Researcher: The target is a YCII-related domain-containing protein from Kribbella, with this sequence: MAKYLILLTAPDHYNRWNAADETTRDQYLADLAAFTTAVRAHGTLHAVLPLLPTEPPTDLHGAYLVDLPDHSTADNLTKLLPSPCEIRECQDVGIPITA

The starting binder is a nanobody: QVQLVESGGGLVQAGGSLRLSCAASGFTASSDVMWWYRQAPGKEREWVAAIDWSNGYTWYADSVKGRFTISRDNAKNTVYLQMNSLKPEDTAVYYCNVRDYEVLVAMARYWGQGTQVTVSA

Here is the predicted structure of the unmutated complex.
Amino acid sequence: MAKYLILLTAPDHYNRWNAADETTRDQYLADLAAFTTAVRAHGTLHAVLPLLPTEPPTDLHGAYLVDLPDHSTADNLTKLLPSPCEIRECQDVGIPITA
Amino acid sequence: QVQLVESGGGLVQAGGSLRLSCAASGFTASSDVMWWYRQAPGKEREWVAAIDWSNGYTWYADSVKGRFTISRDNAKNTVYLQMNSLKPEDTAVYYCNVRDYEVLVAMARYWGQGTQVTVSA
């Protein structure tokens, strides 16, 4: 098991979300649920981190903190996400993430 | 454009099996994920299983894990859903879909017309 930070990066995400209709938003959320289900099947979902927009805007709009067996598993599972993402392995420094 | 045609649905008794097919055209297999969704009467669509077209990696919803198997035949551009140990709760219209890759961050998908699966008690 290793810990990964999965960064959701999409151009103009907040404007696209605000312009989307209910059916489109529901499908987006269903894709996120498929991803979190798959994470729980292969490891642990520690955090779901939807981010507020910034000024000036950036492409980063969310993150997940997960435990998964390896980077290859993370590569495969993140294909379920409805957003491009960057996968970063976390350094183990012995600091617990549970409250 | 992308076209998806589901087939193989029908009426089956509980404990029985069915194999669904989704024939696809108009998309590249190298980076696509193909999903099966289902929609029961009066409920929202829910995902069931998915397969990475390029490497064959599979994902399953908890409700079907161990009973359903998704597979592919790249030569026929077809994805299959083998459904075993069927329960009345599996009764739904089953759809396959893929994302619209022309809009990378879009939430749009191409859907088939669906195939009905009915599981009698």

Where does it sit?

Modeller: It covers a largely helical surface. With each chain numbered sequentially, rather than by an antibody scheme, binder Arg99 and Arg109 form salt bridges with target Asp31, and binder Asp52 pairs with target Lys79. Binder Trp35 and Trp59 rest against target Leu80, while binder Trp47 covers target Ala34 and Thr37. All structures and binding effects here are computed predictions, not laboratory measurements.

Researcher: Take the best design so far as the parent sequence. What do Trp35Arg in CDR1 and Val105Ile in CDR3 do?

Modeller: The design underperforms in silico and cannot be placed reliably. Trp35 covered target Leu80, whereas Val105 only grazed target Arg16. A charge beside leucine is plausibly unfavorable, but the two substitutions are not separated.

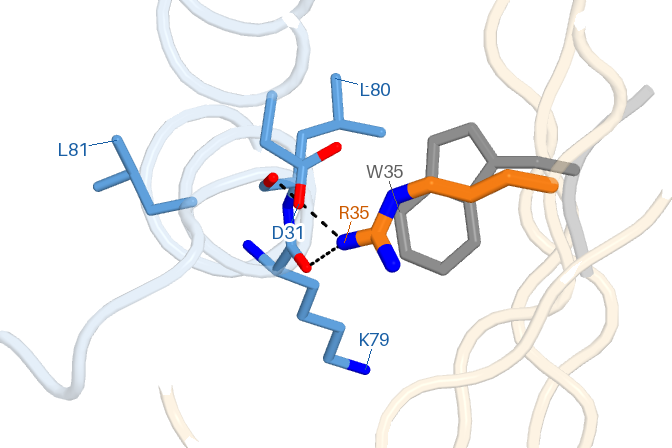
Trp35Arg, with the old side chain in gray, the new in orange, and target Asp31, Lys79, Leu80 and Leu81 in blue. These views use one predicted model apiece and draw its polar contacts as dashes; the discussion ignores those that don't recur across predictions.

Researcher: What about Arg109His in CDR3?

Modeller: It also underperforms, leaving the binder's position uncertain. Arginine lay against target Gln27 and paired with Asp31. Histidine, shorter and mostly neutral, probably cannot supply that salt bridge.

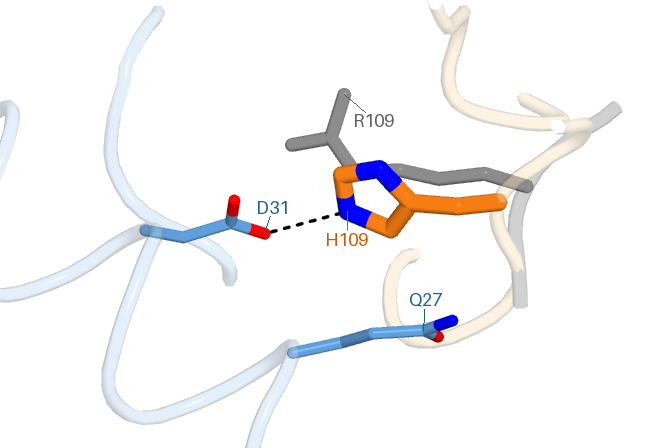
Arg109His beside target Gln27 and Asp31.

Researcher: And Tyr57Thr with Trp59Ile, in CDR2?

Modeller: The parent sequence outperforms this pair, which has no dependable predicted arrangement. Both rings contacted target Asn76 and Leu77, with Tyr57 also hydrogen-bonding to His42 and Trp59 reaching Leu80. Shrinking both may remove too much contact surface.

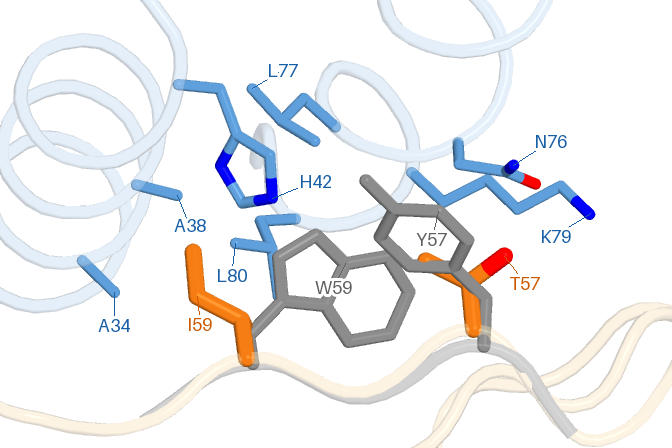
Tyr57Thr and Trp59Ile overlaid on the earlier pose, near target His42, Asn76, Leu77 and Leu80.

Researcher: How do Val105Ser and Met107Asp fare in CDR3?

Modeller: They outperform the parent sequence by a wide margin in silico, and both are carried forward. Valine's slight contact with target Arg16 and methionine's contacts with Thr24 and Tyr28 disappear, and neither replacement touches the target steadily. Instead, binder Glu102 gains a salt bridge to target Arg16, and binder Val103 settles against target Tyr28 and Pro82. The polar pair may favor a loop arrangement that presents these neighbors better.

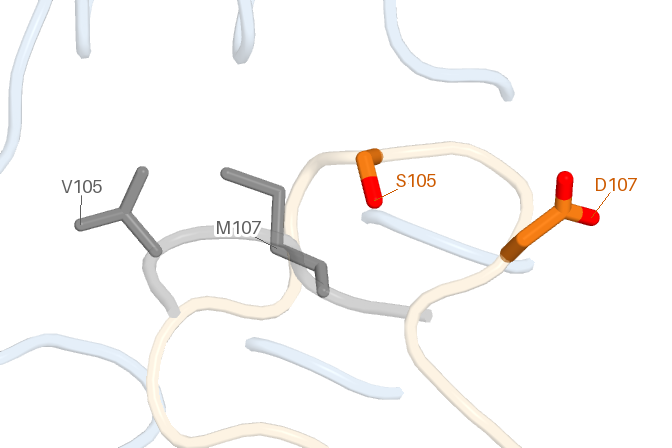
Val105Ser and Met107Asp, with the old binder overlaid on the new pose.

Researcher: What follows from Arg99Trp and Val103Glu in that loop?

Modeller: This design underperforms the new parent sequence. Trp99 meets target Pro82 but gives up arginine's salt bridge to Asp31 and hydrogen bonds to the Leu80 and Leu81 backbone. Glu103 loses valine's contacts with target Pro82 while adding others, including hydrogen bonds to His13 and Tyr28. These may not repay the lost arginine network and the cost of partly burying a charge.

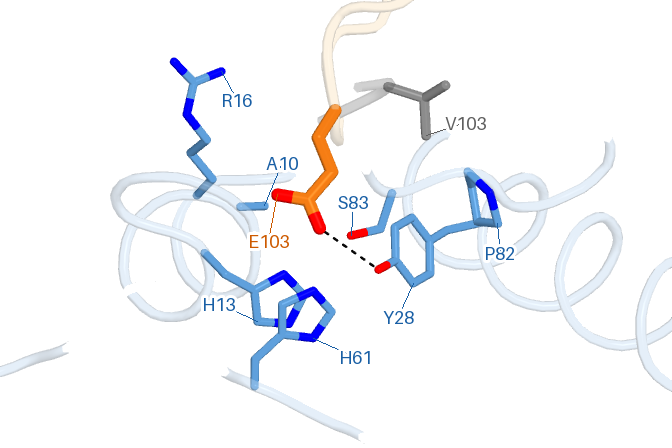
Val103Glu among target Ala10, His13, Arg16, Tyr28, Pro82 and Ser83.

Researcher: What does Asp52Asn do in CDR2?

Modeller: It underperforms in silico. The salt bridge to target Lys79 dwindles to a faint contact. Asparagine is nearly the same size as aspartate, so the charge appears to be what matters.

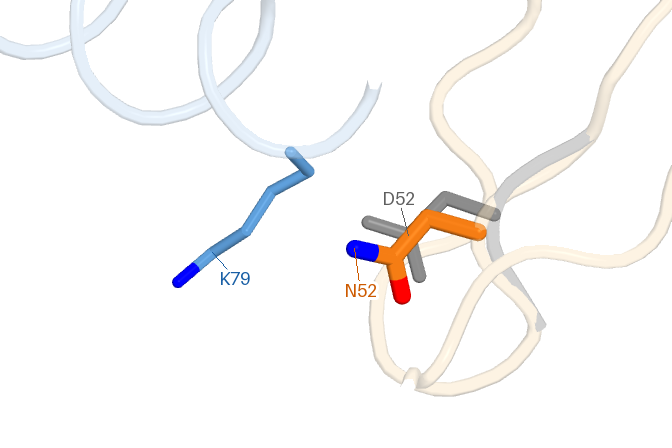
Asp52Asn beside target Lys79.

Researcher: And Asp107Thr in CDR3?

Modeller: It comes out about level with the parent sequence and is not kept. Neither side chain holds a steady target contact. Binder Glu44 no longer sits near the like-charged target Asp26, but binder Glu102 loses its bridge to target Arg16, so the effects may cancel.

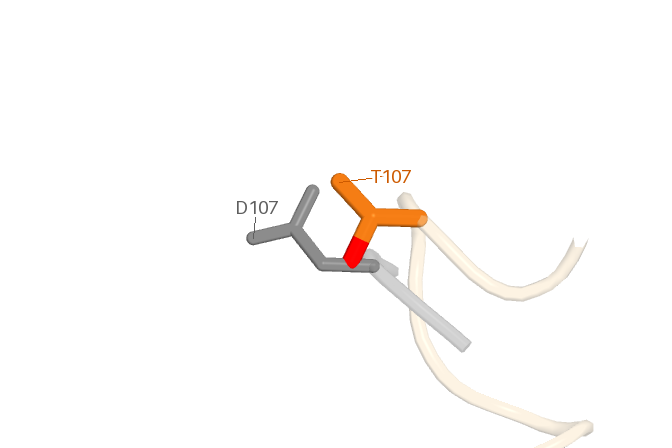
Asp107Thr, with no target residue close enough to draw.

Researcher: Suppose Tyr57Ser in CDR2 accompanies Arg109Tyr in CDR3.

Modeller: The prediction is essentially unchanged, so the parent sequence stays. Ser57 hydrogen-bonds to target Asn76, where the ring used to rest. Tyr109 stays against target Gln27 and replaces the salt bridge to Asp31 with a hydrogen bond. Binder Trp59 and Arg99 also gain contacts with target Ala38 and Pro82, respectively.

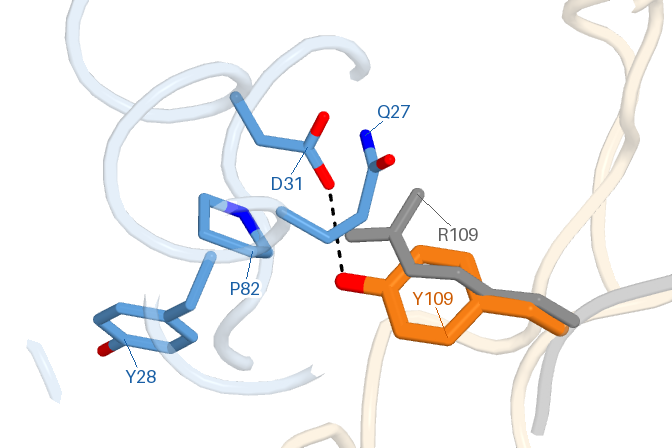
Arg109Tyr with target Gln27, Tyr28, Asp31 and Pro82.

Researcher: What about Asn55Asp in CDR2 with Glu102Asp in CDR3?

Modeller: They roughly match the parent sequence, and neither is retained. Position 55 trades a hydrogen bond to target Asn76 for a salt bridge to Lys79. The shorter Asp102 still pairs with target Arg16 but loses Pro84. These look like exchanges of similar value.

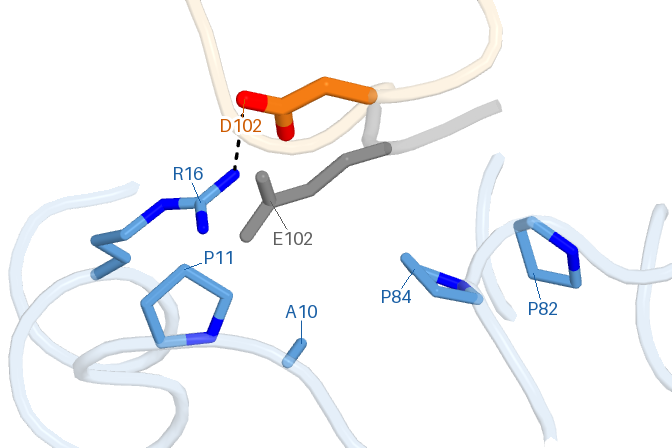
Glu102Asp near target Arg16, Pro82 and Pro84.

Researcher: How does Ala106Phe in CDR3 compare?

Modeller: It underperforms severely in silico. Alanine had no persistent target contact, and the variant cannot be positioned with confidence. The large ring might disturb the loop's fit, but there are no reliable contacts to show how.

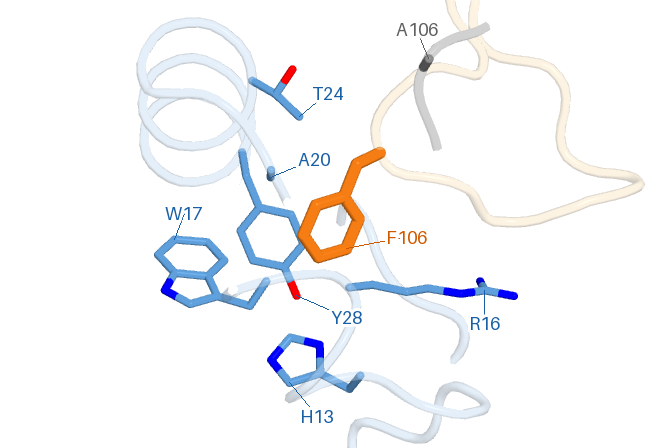
Ala106Phe overlaid on the earlier pose, near target His13, Arg16, Trp17, Thr24 and Tyr28.

Researcher: And Trp35Ile in CDR1?

Modeller: The parent sequence far outperforms it. Tryptophan spans target Asp31, Ala34 and Leu80, whereas isoleucine only brushes Asp31. Binder Arg99 also loses its hydrogen bond to the target Leu81 backbone. This single substitution suggests that the broad ring both fills space and supports the neighboring polar contacts.

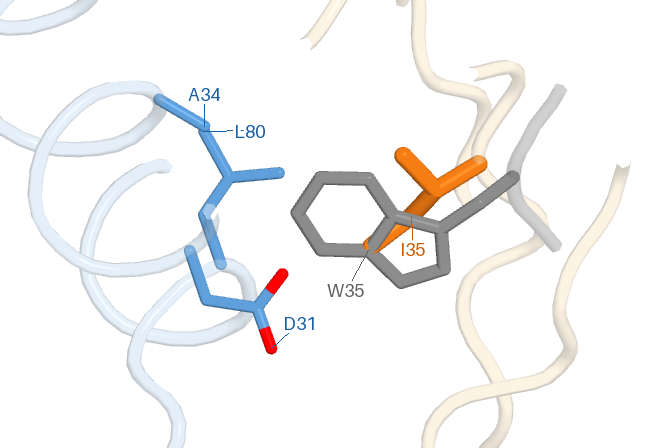
Trp35Ile with target Asp31, Ala34 and Leu80.

Researcher: What happens with Ala50Trp in CDR2 and Tyr101Ile in CDR3?

Modeller: Together they underperform. Trp50 makes fuller contact with target Leu80 than alanine did, and Ile101 keeps the backbone hydrogen bond to target Ser83 while adding Pro84. However, binder Trp59 loses target Leu80, and binder Trp111 loses target Gln27. The added bulk may simply displace existing contacts.

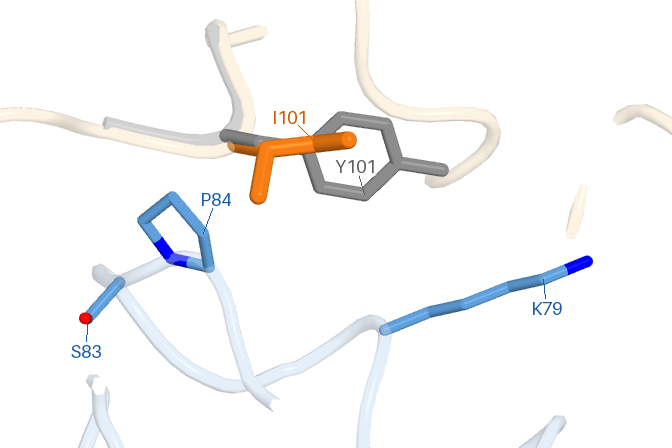
Tyr101Ile near target Lys79, Ser83 and Pro84.

Researcher: What does Tyr57Ser do alone?

Modeller: It outperforms in silico and becomes the parent sequence. Serine only skims target Asn76, where tyrosine lay against it, so the contacts do not explain the gain. Since the same substitution gave no net benefit alongside Arg109Tyr, arginine is probably preferable at 109.

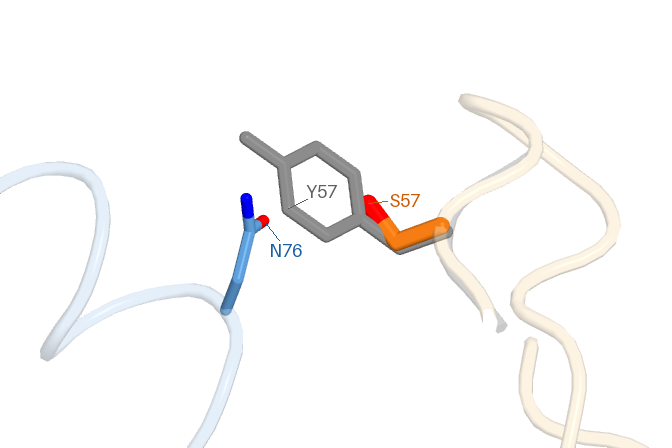
Tyr57Ser beside target Asn76.

Researcher: And Asp107Thr on this parent sequence?

Modeller: Here it outperforms, and it is carried forward. Position 107 still has no lasting target contact. Binder framework residue Glu44 now touches target Asp26, but two acids meeting hardly explains an improvement. The substitution was neutral with Tyr57 present, so its effect may depend on the surrounding sequence.

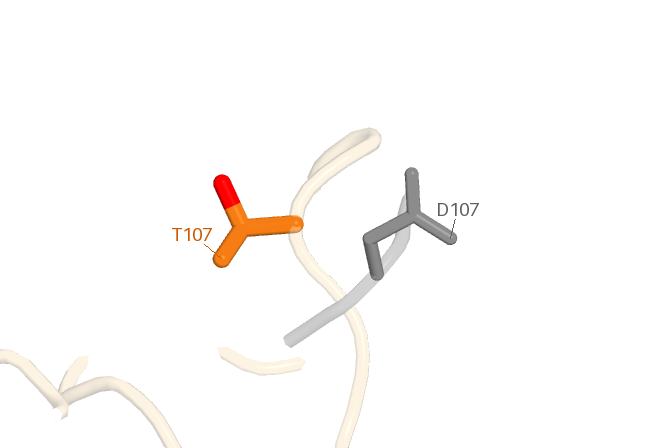
Asp107Thr, with no target residue within drawing distance.

Researcher: How do Asp52Asn and Ala106Phe behave together?

Modeller: The design underperforms heavily. Asn52 loses the salt bridge to target Lys79, while Phe106 gains contacts that alanine lacked, with target Arg16, Trp17, Thr24 and Tyr28. Binder Tyr101 loses its backbone hydrogen bond to target Ser83, and binder Tyr37 exchanges target Ala30 for Gln27. The interface seems to shift at the expense of useful polar pairings.

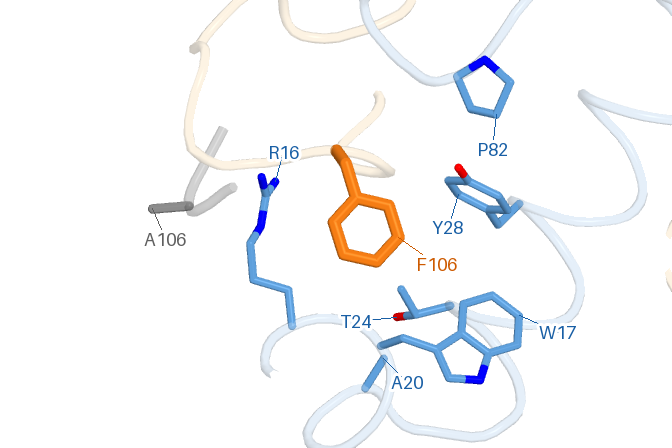
Ala106Phe near target Arg16, Trp17, Thr24 and Tyr28, with the old binder overlaid on the new pose.

Researcher: And Ala106Phe with Asp52 left in place?

Modeller: That underperforms too, though by less. The ring reaches the same target residues plus His13. The backbone bond to target Ser83 again disappears, as do the contacts of binder Val33 with target Lys79 and binder Trp35 with target Asp31. Accommodating phenylalanine apparently costs more elsewhere than it gains locally.

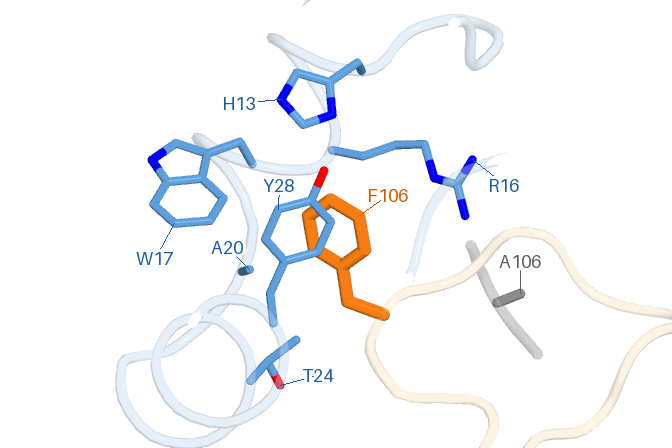
Ala106Phe among target His13, Arg16, Trp17, Thr24 and Tyr28, with the old binder superimposed on the new pose.

Researcher: What about Trp35Tyr in CDR1 with Glu102Leu in CDR3?

Modeller: In silico they underperform by a large margin, with no trustworthy placement. Tyrosine offers a smaller ring for target Asp31, Ala34 and Leu80, and leucine cannot reproduce glutamate's salt bridge to target Arg16. Either change, or both, could be responsible.

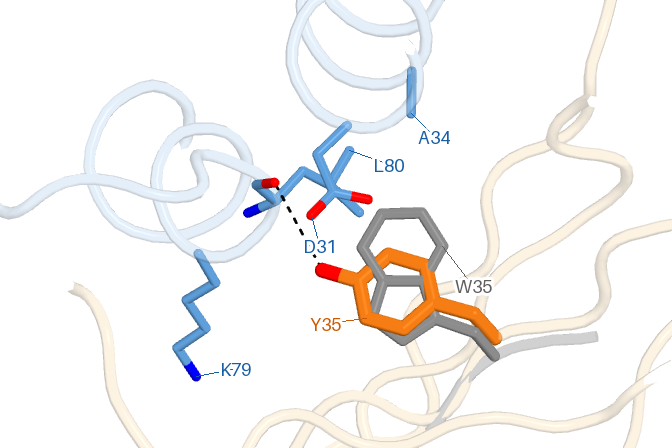
Trp35Tyr with target Asp31, Ala34, Lys79 and Leu80.

Researcher: How does Asp52Asn alone fare on the current parent sequence?

Modeller: Once again it underperforms. Asparagine now hydrogen-bonds to target Asn76, but the salt bridge to Lys79 is gone. A neutral hydrogen bond seems insufficient to replace that charge pair.

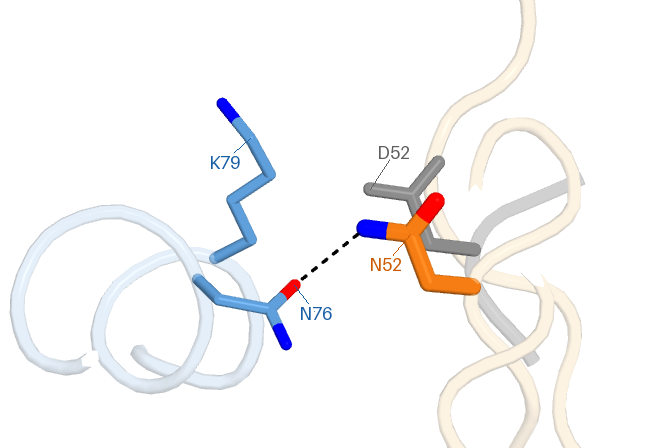
Asp52Asn beside target Asn76 and Lys79.

Researcher: Which design is best overall?

Modeller: The one carrying Tyr57Ser, Val105Ser and Met107Thr, with position 107 reached by way of aspartate. It far outperforms the start in silico, and its predicted interface is moderately confident. Its sequence is: QVQLVESGGGLVQAGGSLRLSCAASGFTASSDVMWWYRQAPGKEREWVAAIDWSNGSTWYADSVKGRFTISRDNAKNTVYLQMNSLKPEDTAVYYCNVRDYEVLSATARYWGQGTQVTVSA

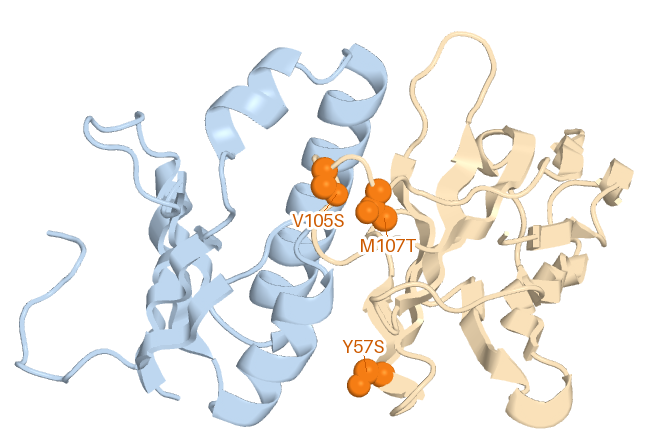
The whole complex, with the target pale blue, the binder pale orange, and the side chains from Tyr57Ser, Val105Ser and Met107Thr as orange spheres.

Researcher: What does this target want from a binder?

Modeller: The predictions favor broad aromatic side chains on the helices, supported by complementary charges. Binder Trp35 covers target Asp31, Ala34 and Leu80, with binder Trp47 and Trp59 extending that surface. Target Asp31 is met by arginines at binder positions 99 and 109 and a hydrogen bond from binder Tyr37. Target Lys79 favors an acid at 52, and target Arg16 pairs with an acid at 102. Single substitutions support Trp35, Asp52 and Arg109 most directly.

In CDR3, the favored arrangement keeps the backbone of Tyr101 bonded to target Ser83 and sets the hydrophobic Val103 and Leu104 against target Tyr28. Small polar residues suit binder positions 57, 105 and 107, which make little target contact, although Ser105 is never assessed alone.

The predictions disfavor shrinking Trp35, neutralizing Asp52, putting histidine at 109 or placing phenylalanine at 106. On this surface, extra bulk can add local contacts while displacing others, leaving predicted binding worse.